Mutating a minibinder against phenylacetic acid degradation protein

Target, phenylacetic acid degradation protein: MRTTDEGATVRLYYLSDGPDGGMAETLMYGSLADAMALAARQEPGVQDGLWIATSNDVIAWRDLVNE

Starting binder: NNNNEKLKRKIVMLKAKNEEAASRVSDLAEEFARRVEARKLYIVPDGLDFIIHVLVAESVSDDEVYAVLQDVLGSHVDIEIVSFQ

A model of the two together, with the target as the first chain:
């Protein structure tokens, strides 16, 4: 029985709309599906600042869901 | 410079070469941001892995951003992904 390796782990993180930027808040590490589900549950203002980083790309969550 | 200047987002994914280098990345990212005159800097740390966003004036060329990134951070990190908008 083998269950230990999953597909690529992604990071879902939040960039606040601060005047100079700042340190980001990581919401979770997990599968893309789990990250998409968690992002969809956030308030719209938070959703505007959500990003997903994979091993190959960094994508704004709103861009990902809108194609 | 002026409040109406259009800003572009430059995103880089970096891996620090070791723990000592990782301890320097935040300060070096601030120096990088200063040199490209970034209006905003975000740092997303995780161990040796870092994601940096800078918002820079549209007039700042991608070649200049990359050159400064290499000059400031290149000896401490491997640059894995560059996403310049």

All structures and rankings here come from computed predictions, not from measurements of binding.

1. Problem: The starting binder is the first template, the design to beat. Its Ile11 contacts target Trp51 and Val58, its Val44 meets target Arg11, Tyr13 and Ala24, and its Asp46 touches target Arg11 and hydrogen-bonds to Tyr29. How do Ile11 to Leu, Val44 to Tyr and Asp46 to Glu fare together? Solution: The design ranks far lower and has no reliable predicted pose. Crowding by the tyrosine is plausible, but no mutation is isolated.

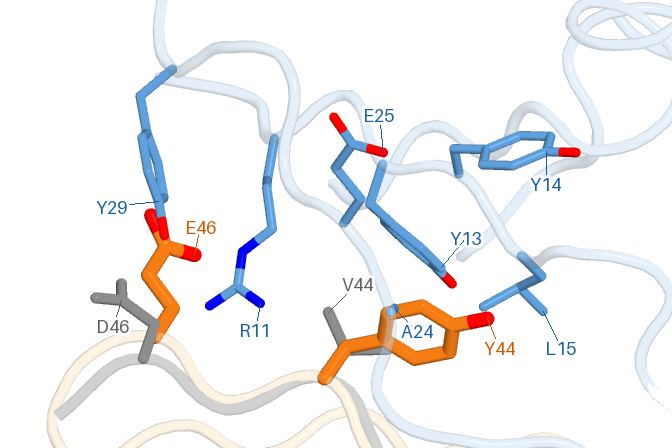
Val44 to Tyr and Asp46 to Glu overlaid on the template's pose, with old side chains gray, new ones orange and target residues, including Arg11, Tyr13 and Tyr29, blue. The close-ups each come from a single predicted structure, whose polar contacts are dashed; the discussion ignores those that don't recur across predictions.

2. Problem: Binder Tyr42 contacts target Leu15, Ser16 and Gly21, while binder Ile43 pairs its backbone with target Gly22 and Ala24. What follows from Tyr42 to Thr and Ile43 to Asn, plus Asp46 to Tyr beside target Tyr29? Solution: The calculation disfavors them. Thr42 keeps only Leu15, and binder positions 41 and 43 lose their backbone pairing. These losses probably outweigh Tyr46 lying against target Arg11, Thr26 and Tyr29.

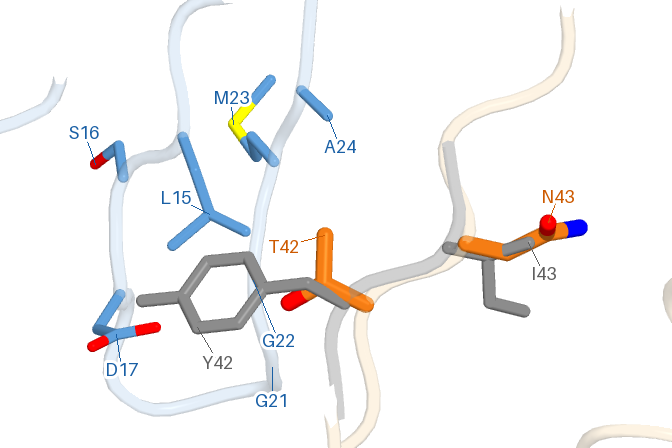
Tyr42 to Thr and Ile43 to Asn, with target Leu15, Ser16, Gly22 and Ala24.

3. Problem: Binder Ser23 sits in a helix, without lasting target contact. Does Ser23 to Arg matter? Solution: The rank is about the same. Arginine finds no steady partner either, which probably explains why.

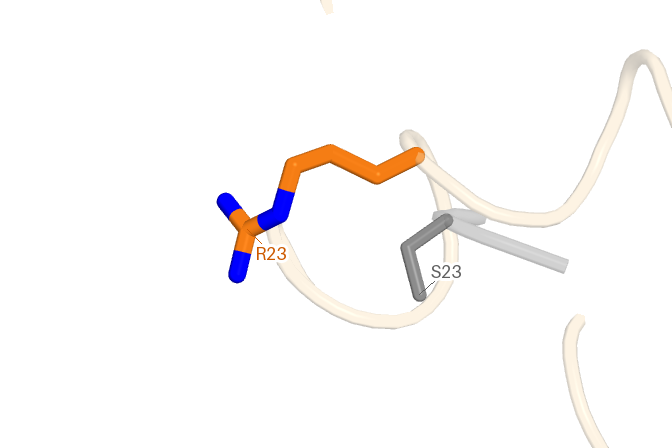
Ser23 to Arg, with no target residue close enough to draw.

4. Problem: His53, on the binder's third strand, hydrogen-bonds to target Tyr13 and rests against Leu15 and Trp51. What does His53 to Tyr do? Solution: The design is far inferior by the score and cannot be placed confidently. The larger ring may not fit among these side chains.

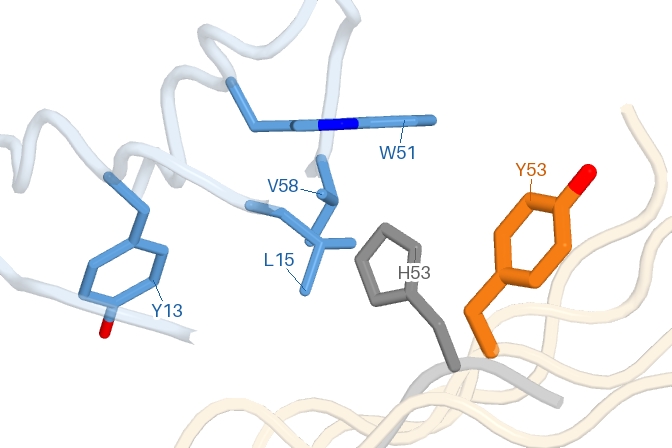
His53 to Tyr, with target Tyr13, Leu15 and Trp51.

5. Problem: Binder Asp49, also on the third strand, grazes target Arg11. How does Asp49 to Glu compare? Solution: It is roughly level with the template. The longer acid makes no stable contact, suggesting that the original one contributes little.

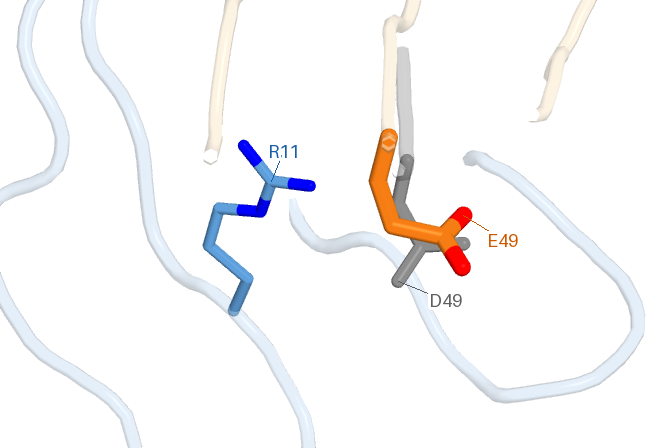
Asp49 to Glu, with target Arg11.

6. Problem: Arg39, on the binder's second strand, brushes target Pro19 and Asp20. What comes of Arg39 to Lys? Solution: The calculation has no clear preference. Lysine preserves the charge and faint contacts, which may suffice here, although binder Asp46 loses its packing against target Tyr29.

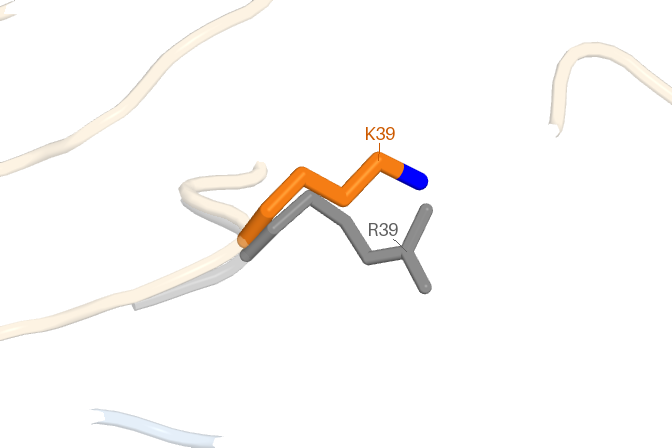
Arg39 to Lys, with no target residue in view.

7. Problem: Binder Arg39 skims the target loop, binder Tyr42 lies against target Leu15 and Gly21, and binder Val82 has no regular partner. What about Arg39 to Lys, Tyr42 to Trp and Val82 to Ile? Solution: This design ranks far higher and becomes the template. Trp42 keeps its predecessor's contacts, including a hydrogen bond to the target's Ser16 backbone, and adds Gly22, though binder Leu41 loses its bond there. Lys39 and Ile82 gain no contacts. The broader ring may cover the glycines better, but this design alone cannot assign credit.

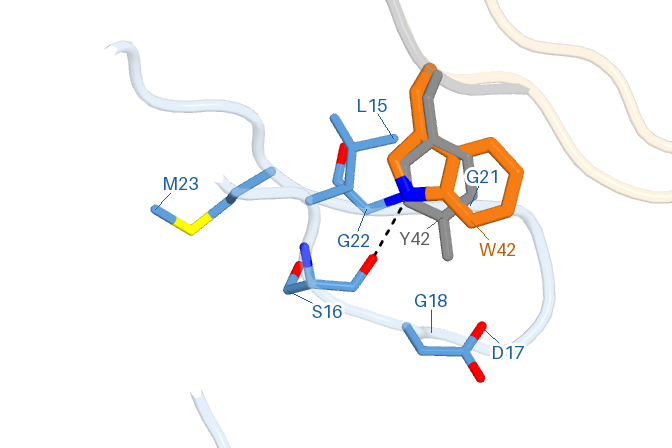
Tyr42 to Trp, with target Leu15, Ser16, Gly21 and Gly22.

8. Problem: Binder Ile11 meets target Trp51 and Val58, binder Val44 meets target Tyr13 and Ala24, and binder Asp46 bonds to target Tyr29. How do Ile11 to Pro, Val44 to Tyr and Asp46 to Lys perform? Solution: They are strongly disfavored, and no dependable pose emerges. Proline in a strand, added bulk or a positive charge near target Arg11 could each be responsible.

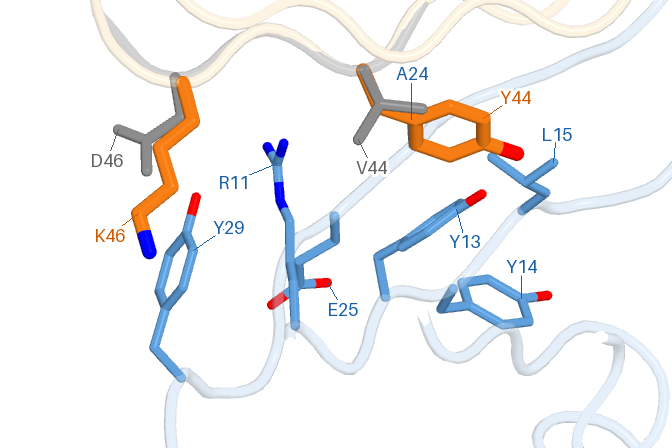
Val44 to Tyr and Asp46 to Lys overlaid on the template's pose, with target Arg11, Tyr13, Ala24 and Tyr29.

9. Problem: Binder Trp42 covers target Leu15, Gly21 and Gly22 and bonds to Ser16. What happens with Trp42 to Tyr alone? Solution: The design ranks far lower, singling out tryptophan as important to the earlier gain. Tyrosine reaches the same partners, so the difference may lie in how fully the larger indole ring covers them.

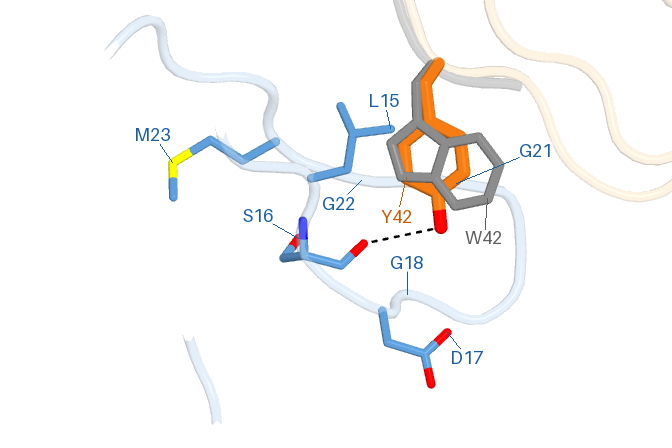
Trp42 to Tyr, with target Leu15, Ser16, Gly21 and Gly22.

10. Problem: Binder Leu41 pairs its backbone with target Asp20, binder Trp42 covers target Leu15 and the glycines, and binder Ile51 contacts target Arg11 and Tyr13. Where do Leu41 to Arg, Trp42 to Leu and Ile51 to Tyr lead? Solution: The result is far inferior by the score. Tyr51 adds target Ala53 and Val58, but the hydrogen bonds to target Ser16 and Asp20 vanish, as does binder Lys40's salt bridge to target Asp17. A looser hold on this loop is the likely cost.

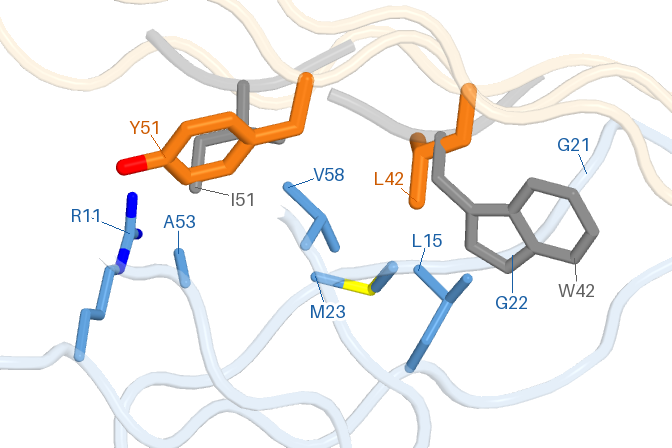
Trp42 to Leu and Ile51 to Tyr, with target Arg11, Leu15, Ala53 and Val58.

11. Problem: Binder Leu41 meets target Asp20 backbone to backbone. What is the effect of Leu41 to Phe? Solution: The rank hardly moves. Phenylalanine keeps that hydrogen bond, which presumably depends little on the side chain.

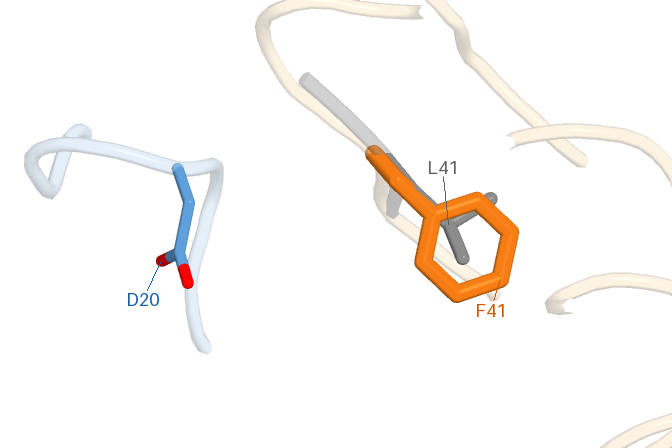
Leu41 to Phe, with target Asp20.

12. Problem: Binder Lys39 lightly touches target Pro19 and Asp20. How does Lys39 to Arg fare? Solution: It is superior by the score and becomes the template. Arginine makes the same marginal contacts, so they do not explain the gain. The two residues rank alike in design 6, suggesting that the preference depends on context.

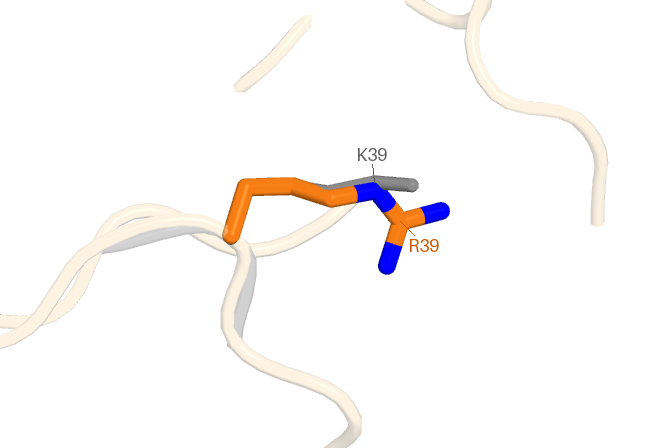
Lys39 to Arg, with no target residue near enough to show.

13. Problem: Binder Lys40 forms a salt bridge with target Asp17, bonds to the Gly18 backbone and lies along Pro19, Asp20 and Gly21. What does Lys40 to Tyr bring? Solution: The calculation heavily disfavors it. Tyrosine holds none of these contacts, probably because a rigid, neutral ring cannot replace a flexible, positive chain in this acidic loop.

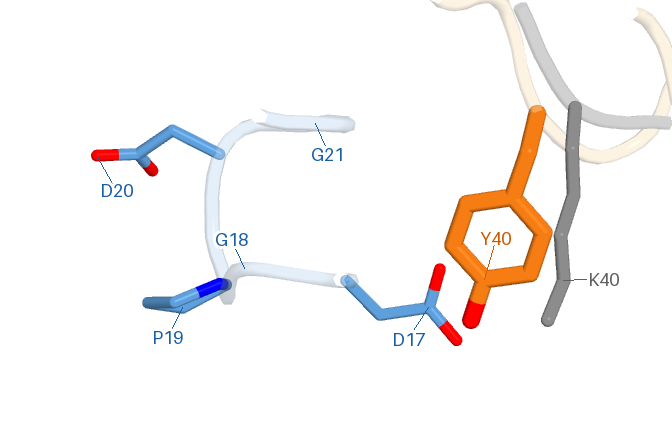
Lys40 to Tyr, with the target loop from Asp17 to Gly21.

14. Problem: Binder Arg39 skirts that loop, Lys40 engages it, and the Pro45 backbone bonds to target Arg11. What follows from Arg39 to Met, Lys40 to Arg and Pro45 to Ala? Solution: The design ranks much lower. Arg40 retains target Asp17 and Gly21 but loses Gly18, Pro19 and Asp20. Met39 has no steady contact, and Ala45 only grazes target Arg11. Charge alone at position 40 may be insufficient, though the other mutations could share the blame.

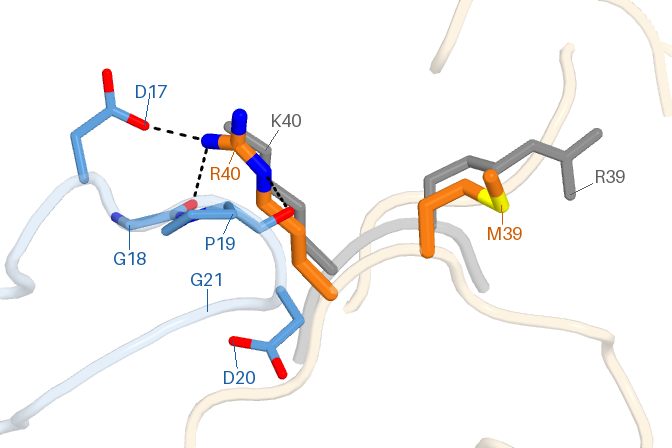
Lys40 to Arg and Arg39 to Met, with target Asp17 through Gly21.

15. Problem: Binder His53 nestles among target Tyr13, Leu15 and Trp51. How does His53 to Met compare? Solution: It is far inferior by the score, with no trustworthy pose. Methionine is flexible and hydrophobic but probably cannot replace the compact ring and its hydrogen bond to Tyr13.

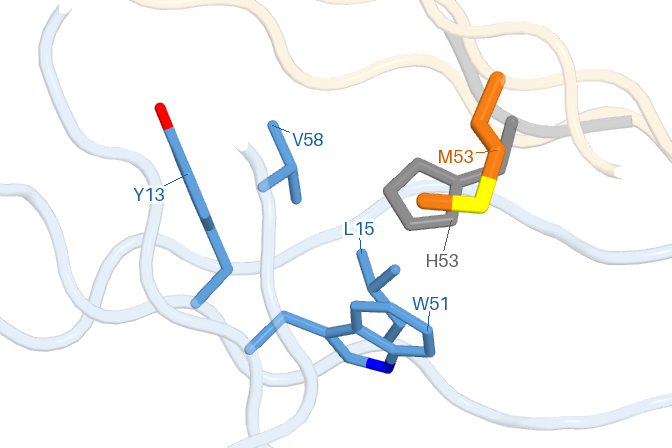
His53 to Met, with target Tyr13, Leu15 and Trp51.

16. Problem: In this template, binder Ile43 only brushes target Ala24. Does Ile43 to Gln matter? Solution: The design ranks lower. Glutamine brushes Ala24 too, while binder Asp46 loses packing against target Tyr29. Branched isoleucine may support the strand's shape better.

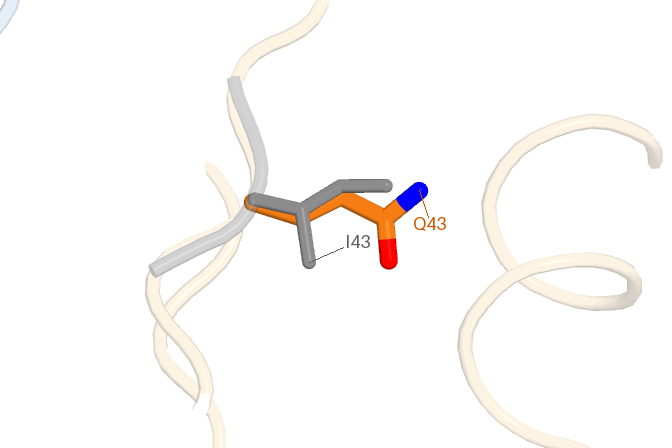
Ile43 to Gln, with no target residue in view.

17. Problem: Binder Arg39 and Ile43 touch the target lightly, and Ile81, on the fourth strand, rests on target Asn56. What about Arg39 to Lys, Ile43 to Val and Ile81 to Leu? Solution: The combination is disfavored. Leu81 adds target Asp57, and the backbone bond to target Arg11 shifts from binder Pro45 to Val44. Losing Arg39 may contribute, given design 12, but the contacts offer no clear cause.

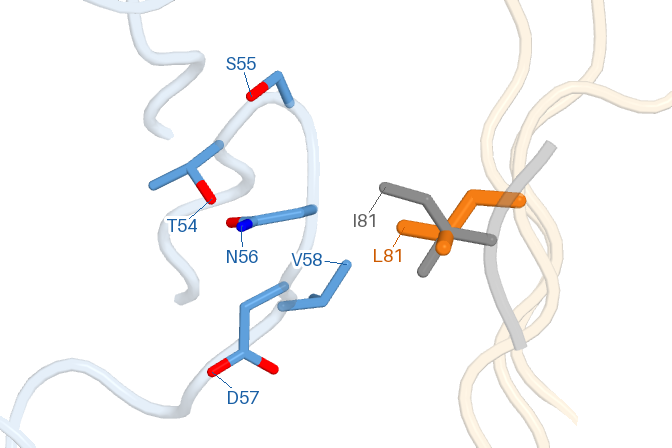
Ile81 to Leu, with target Asn56 and Asp57.

18. Problem: Binder Arg9 leans on target Trp51, binder His53 bonds to target Tyr13, and binder Ile81 meets target Asn56. How do Arg9 to Pro, His53 to Asn and Ile81 to Leu perform? Solution: The design ranks far lower, and its placement is uncertain. This matches the other His53 replacements, although proline could also disrupt the first strand.

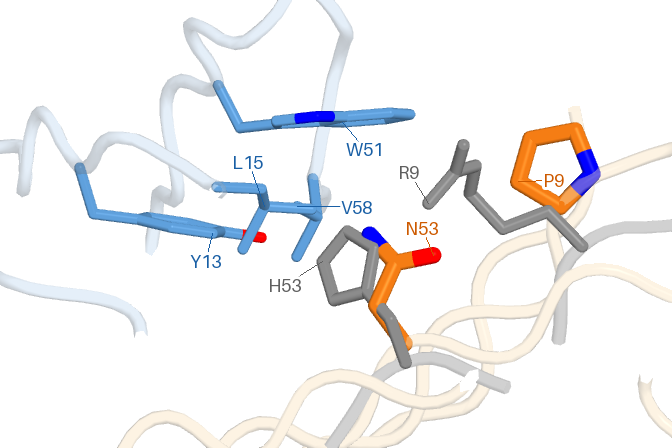
His53 to Asn and Arg9 to Pro, with target Tyr13, Leu15 and Trp51.

The best overall is design 12, which carries Tyr42 to Trp and Val82 to Ile. It ranks far above the start and has a confidently predicted interface.

Final binder: NNNNEKLKRKIVMLKAKNEEAASRVSDLAEEFARRVEARKLWIVPDGLDFIIHVLVAESVSDDEVYAVLQDVLGSHVDIEIISFQ

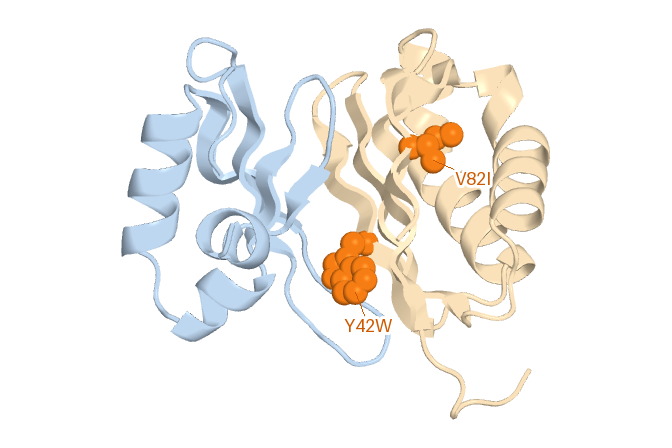
The final complex, with the target pale blue, the binder pale orange and side chains that differ from the start as orange spheres.

The predictions favor a binder whose second strand holds the target loop from Ser16 to Gly22. That calls for lysine at binder position 40, pairing with target Asp17, and tryptophan at 42, covering target Leu15 and the glycines while bonding to the Ser16 backbone. They also favor histidine at binder position 53, a compact polar ring that bonds to target Tyr13 beside Trp51.

Around these, hydrophobic binder residues Ile11, Met13, Val44 and Ile51 meet the target's strands, and binder Asp46 bonds to target Tyr29, though none is tested alone. Binder Arg39 and Ile43 are preferred in the final setting despite their slight contacts, while positions 23, 41 and 49 tolerate the single mutations tried. The calculation argues against replacing His53, shrinking Trp42 or giving up Lys40's loop contacts, and against the combinations that put tyrosine at 44 or proline in the first strand.